Researcher: The target is CcmA, a cell shape determination protein from Pseudomonadota.

Target sequence: MFTRDSKAPRIDTLIGKAARVHGDIEFQGGLHLDGHISGGVRAVEAPDATLSVSATGSIEGPVEVANVVLEGTVKGDIHATERVVLGPTARVEGNVYYGVIEMTLGAQIMGKLVRLAPKV

Starting minibinder: GRPYTVYVDYDGEEWKVVYEDNELYIEYDDIRITGPVTLAELEALLAEYGVDIDDEDVDYRAESPGDERAARIIALAAAVLLAIFGIAAARRQ

The two are predicted to dock like this:
């Protein structure tokens, strides 16, 4: 492979569609969310952490994760020091702070896009 | 389809816009917007936001002469999409 696409993304934590979490979540590596979180989501030891939120997934709270792939909903600010990818069904009610951002037509952001300064 | 490449002046920056085979791509610096869309859907977007294709000013240049109406639709739609995504022009501040 050989390529840089993410055909087989790392998933260390899976929160399934029927799950509802109240409270803050800290994780390492890859988190895939199909369910609902009411609280903040942040990666610890973050340089290559990824949060993936499917179309059924939602977060009500701030997100602090280096790489964010969003198909669902975030009600809160996103701080992604590396990369944000917004799919066509993505909805963000808040500001998005990003290193690199890729958006697909259909995605909606109700706040501002703010480019983070590269770390030296 | 025939590729369109236009460069749109938006918020003081030059944005590269490519439209080919019902796929739109908009790029500047670390921002990329992409997705499938027809010209009819782009026209509908402009109508939804009250943009008159023939009456609005938009600062752009096209790499291909002879396709001026399509290029104009693409340029105007790109500016509208950039505004929708909150990539704000420095309007009255």

Where is the site?

Modeller: Along the target's strand from Ile101 to Thr104, which pairs with the binder's fourth strand, and on neighbouring strands and loops. Every structure and binding effect discussed here is computed, not measured.

Researcher: The first candidate makes D29E and V37Q in binder loops. Asp29 forms a salt bridge with the target's Arg115, and Val37 rests on its Leu105.

Modeller: The pair is predicted to impair binding, and no reliable pose emerges. Polar glutamine may suit that leucine poorly, but either substitution could be responsible.

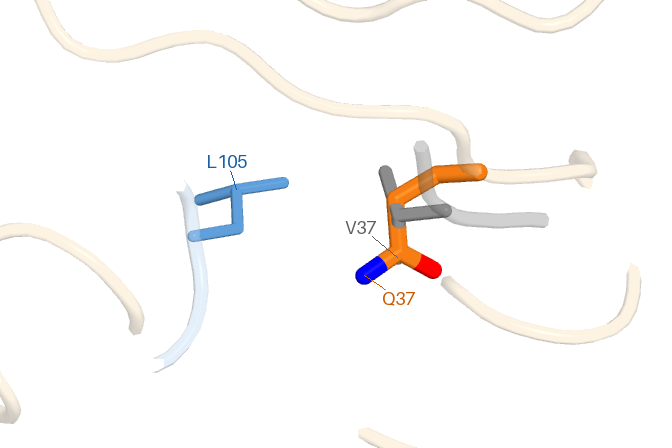
V37Q beside target Leu105, with the old side chain gray, the new orange and target residues blue. Dashes in these pictures mark polar contacts in a single prediction; the text goes by what most predictions agree on, which may be fewer bonds.

Researcher: What about D29S, I31F, I33L and G86L? Besides Asp29's bridge, Ile31 contacts the target's Tyr98 and Ile101, Ile33 its Met103, and Gly86 grazes its Leu113.

Modeller: This candidate is inferior by the score, and its placement is uncertain. Lost charge or added bulk might explain that.

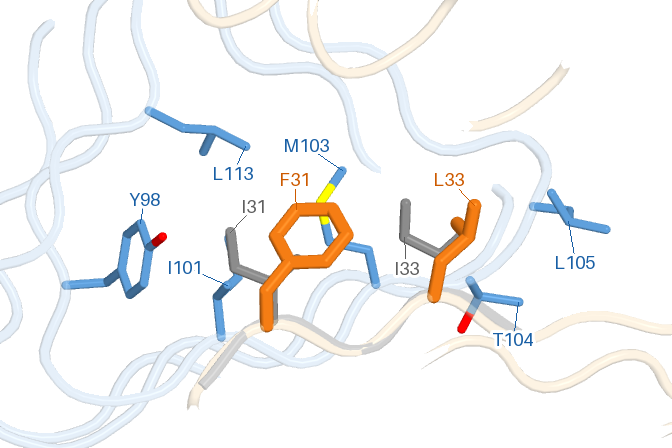
I31F and I33L with target Tyr98, Ile101 and Met103.

Researcher: And L81K? Leu81, in the binder's second helix, lies against the target's Leu105.

Modeller: It is predicted to destabilize the complex, leaving no dependable pose. A charge is probably costly in this nonpolar contact.

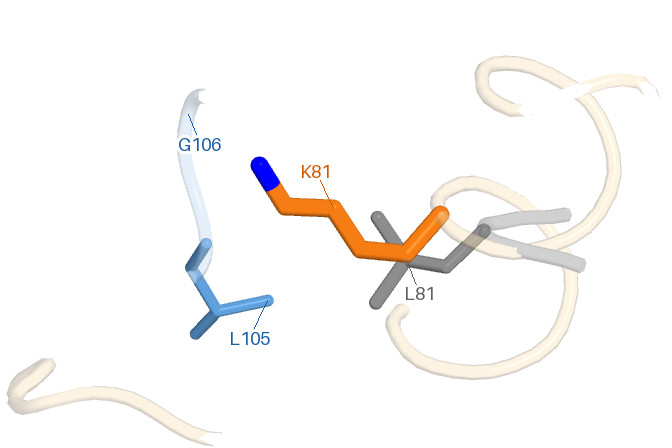
L81K near target Leu105 and Gly106.

Researcher: In the same helix, Phe85 contacts the target's Met103 and Ala107. What does F85Y do?

Modeller: It is predicted to improve binding and becomes the running best. Tyrosine keeps both contacts and hydrogen-bonds to the backbone of the target's Ala107, so the added hydroxyl likely supplies the gain.

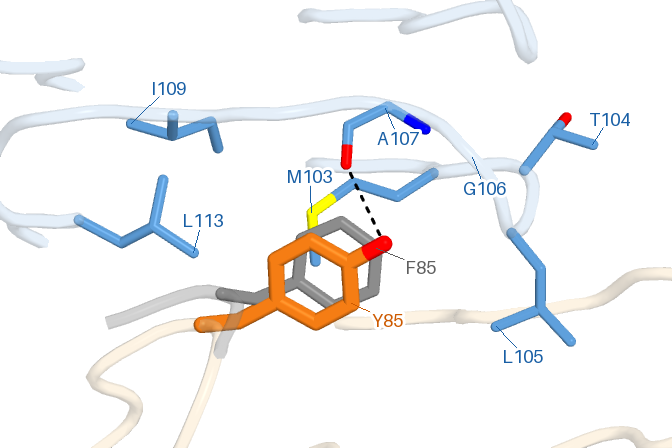
F85Y with target Met103 and Ala107.

Researcher: Next is R32W. Arg32, on the pairing strand, makes backbone hydrogen bonds with the target's Ile101 and Met103, and a salt bridge with its Glu102.

Modeller: The prediction is that it impairs binding, and the docking becomes uncertain. Tryptophan could still make backbone bonds, so the missing positive charge or the bulky ring is the likelier cause.

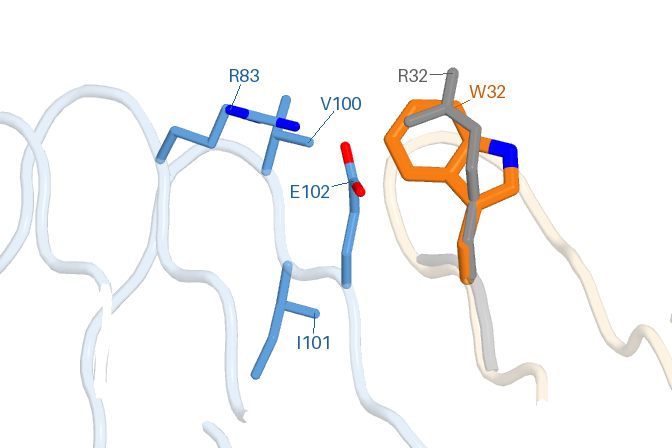
R32W with target Val100, Ile101 and Glu102.

Researcher: How about I33D with G35L, on that strand? Ile33 meets the target's Met103, while Gly35 only brushes its Thr104 and Leu105.

Modeller: Together they are predicted to be very harmful, and no trustworthy pose remains. Aspartate may put charge into a greasy contact, and leucine may crowd the space glycine leaves.

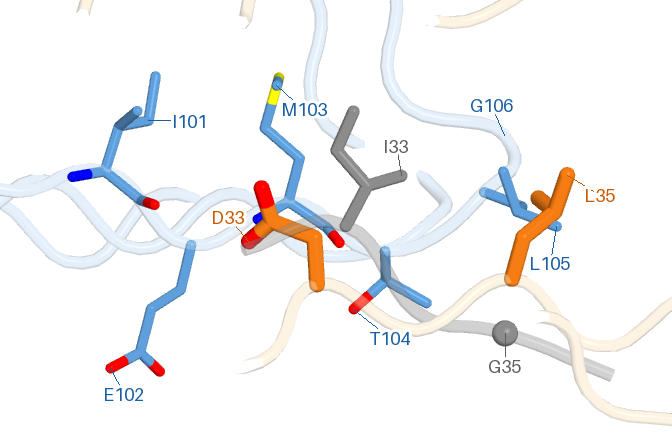
I33D and G35L, laid onto the earlier pose, near target Met103, Thr104 and Leu105.

Researcher: Binder residues Val37 and Leu81 both touch the target's Leu105. What of V37I with L81I?

Modeller: This candidate is superior by the score, and both substitutions carry forward. Each isoleucine still contacts that leucine. The fit may be snugger, though neither can be credited alone.

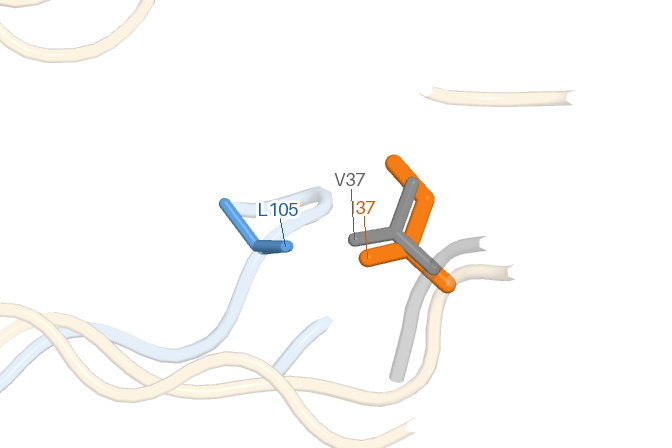
V37I beside target Leu105.

Researcher: The binder's Ile33 now reaches the target's Leu105 as well as Met103. What happens with I33Y?

Modeller: It is predicted to destabilize the complex greatly, with no credible pose. The position appears to need a particular nonpolar shape, which a large ring would not match.

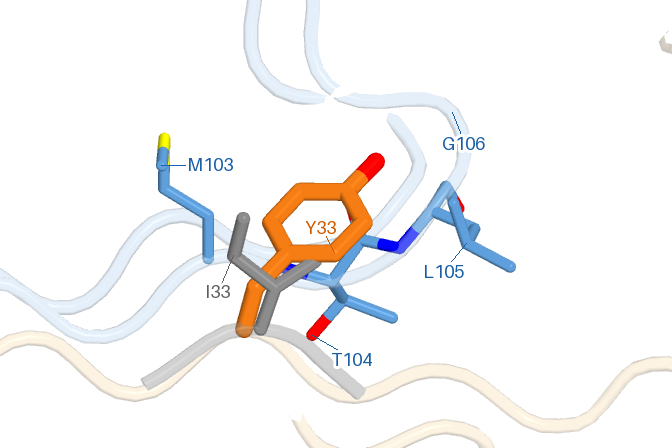
I33Y with target Met103 and Leu105.

Researcher: And D30L? In a binder loop, Asp30 contacts the target's Val100, bridges to its Arg115 and pairs backbones with its Ile101.

Modeller: That is predicted to be harmless but no help, so the running best keeps aspartate. Leucine loses the salt bridge while retaining the backbone bond and packing against the target's Val100 and Arg115. The charge seems dispensable, or nonpolar contact compensates.

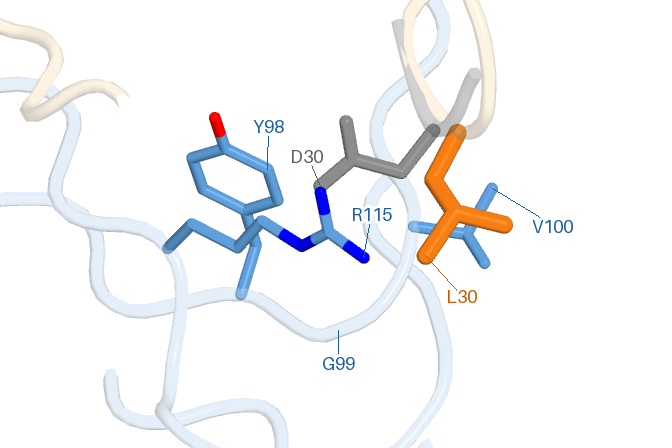
D30L with target Val100 and Arg115.

Researcher: The binder's Thr34 makes backbone hydrogen bonds with the target's Met103 and Leu105. How does T34I fare?

Modeller: It comes out inferior by the score. The backbone bonds persist, and isoleucine adds contact with the target's Glu102. A nonpolar group may be unwelcome beside that carboxylate, but the contacts give no clear explanation.

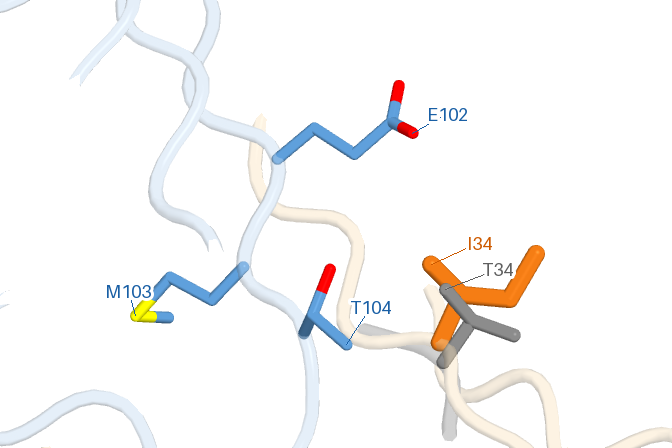
T34I with target Glu102, Met103 and Thr104.

Researcher: Now I33A, G35S, I81E and Y85H. The old binder residues lie around the target's Met103 and Leu105, with Tyr85 also bonded to its Ala107.

Modeller: The set is predicted to impair binding severely, and the pose is unresolved. Smaller or more polar side chains probably dismantle the hydrophobic contact, though their shares cannot be separated.

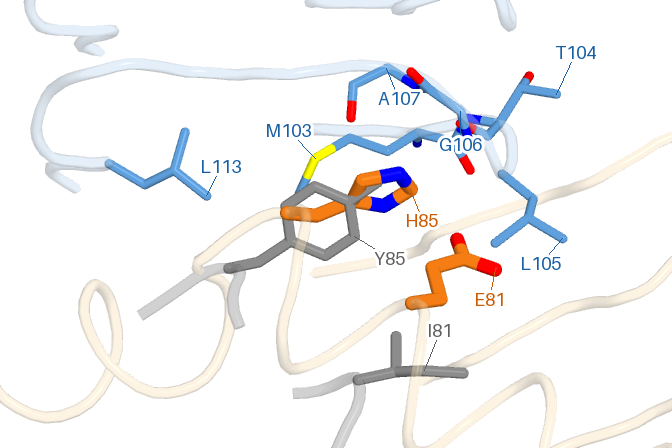
Y85H and I81E near target Met103, Leu105 and Ala107.

Researcher: What about Y85L alone? Tyr85 covers the target's Met103 and Ala107, bonding to the latter's backbone.

Modeller: It is far inferior by the score. Leucine keeps only the Met103 contact, and the target's Leu105 gains the binder's Leu24 but loses its Ile33. Since phenylalanine also reached the target's Ala107, the ring's reach probably matters alongside the hydroxyl.

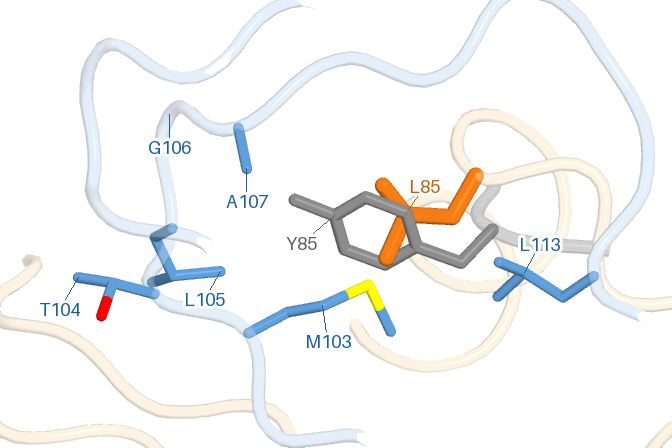
Y85L with target Met103 and Ala107.

Researcher: And I31Y, where the pairing strand's Ile31 sits against the target's Tyr98 and Ile101?

Modeller: It is predicted to be very harmful, and the binder cannot be placed reliably. A ring may overfill this spot, which would also fit the earlier candidate containing I31F.

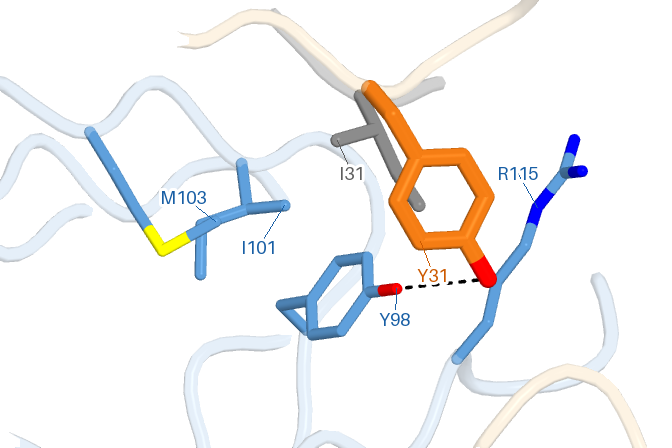
I31Y with target Tyr98 and Ile101.

Researcher: Consider I33S, T34V, G35W and R92T. The binder's Ile33, Thr34 and Gly35 run along the target's Met103 to Leu105, while Arg92, in the binder's tail, lies near the target's like-charged Arg115.

Modeller: These are predicted to destabilize the complex strongly, without a convincing pose. Any relief of repulsion is presumably outweighed by lost packing or crowding along the strand.

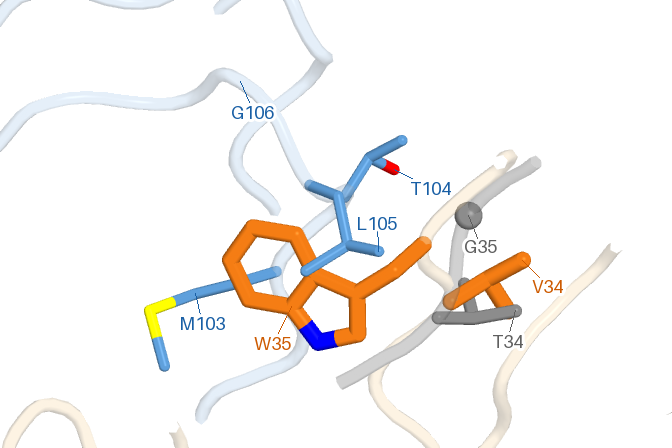
T34V and G35W, laid onto the earlier pose, near target Thr104 and Leu105.

Researcher: What about I37L with Y85M? The binder's Ile37 touches the target's Leu105, and Tyr85 its Met103 and Ala107.

Modeller: A large impairment of binding is predicted, with the arrangement left in doubt. Methionine lacks both ring and hydroxyl, echoing Y85L, but I37L may contribute too.

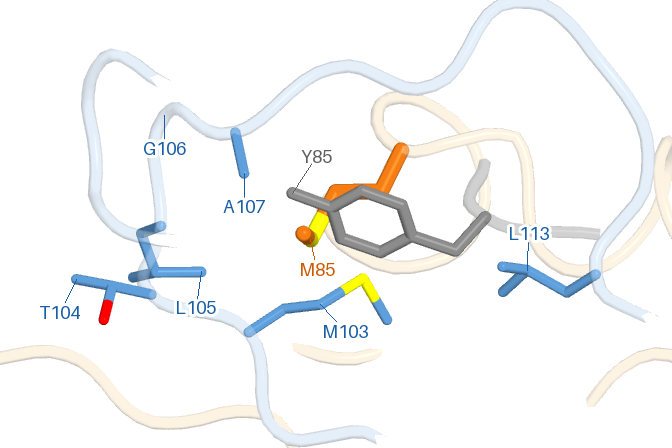
Y85M with target Met103 and Ala107.

Researcher: Ala88, in the loop after the binder's second helix, has no consistent target contact. What does A88G do?

Modeller: It is predicted to be helpful and joins the running best. Glycine makes no steady contact either, so the contacts do not explain it. Extra backbone freedom is one possibility.

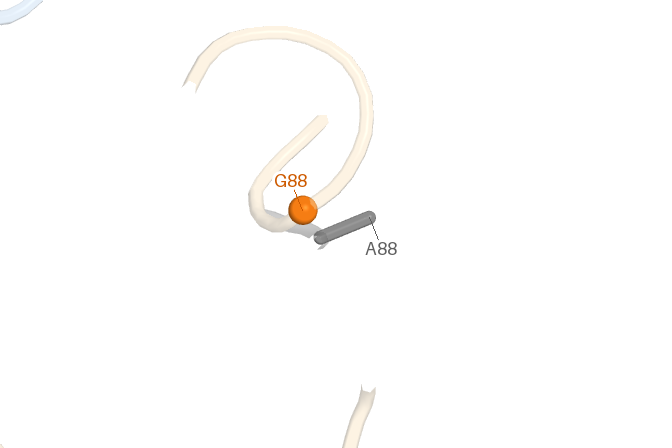
A88G, with no target residue close enough to draw.

Researcher: And G1S, P3L, K16E and Y25V? Of these binder residues, only Tyr25, on the third strand, steadily touches the target, at Phe2.

Modeller: The group is predicted to stabilize the complex and is kept. None of the new residues holds a target contact, but the binder's Asp30 now packs against and hydrogen-bonds to the target's Tyr98. The effect may be indirect, and no single substitution can claim it.

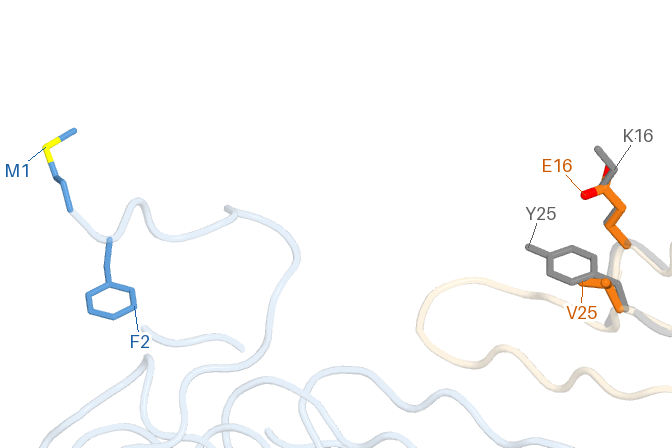
Y25V and K16E, with target Met1 and Phe2.

Researcher: Which design is best overall?

Modeller: That last candidate, carrying G1S, P3L, K16E, Y25V, V37I, L81I, F85Y and A88G. It is far superior to the start by the score, and its interface is predicted with confidence.

Final sequence: SRLYTVYVDYDGEEWEVVYEDNELVIEYDDIRITGPITLAELEALLAEYGVDIDDEDVDYRAESPGDERAARIIALAAAVILAIYGIGAARRQ

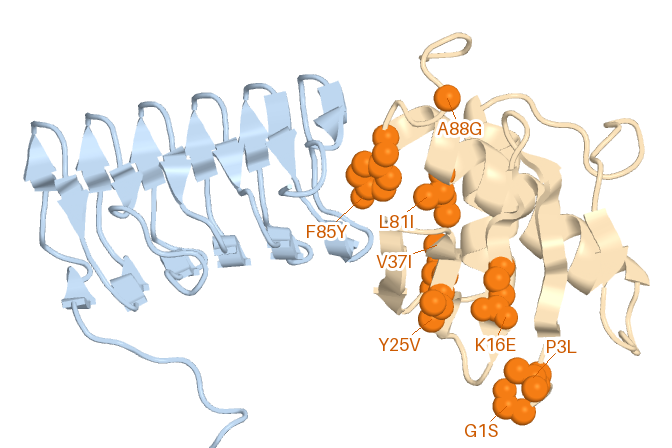
The final complex, target pale blue and binder pale orange, with side chains that differ from the start as orange spheres.

Researcher: What does this target want from a binder?

Modeller: The predictions favor backbone pairing from binder positions 30, 32 and 34 to the target's Ile101, Met103 and Leu105. Around it, they favor isoleucines at binder positions 31, 33, 37 and 81, covering the target's Tyr98, Ile101, Met103 and Leu105. Binder position 85 does best with tyrosine, whose ring packs while its hydroxyl can reach the backbone of the target's Ala107.

On the polar side, they favor keeping the binder's Arg32 opposite the target's Glu102, and threonine at 34. The binder's Asp29 and Asp30 both bridge to the target's Arg115, although position 30 tolerated leucine. They disfavor rings at binder positions 31 to 33, lysine at 81 and aliphatic replacements at 85. Enlarging the binder's Gly35 also looks risky, though it was only tried alongside other substitutions.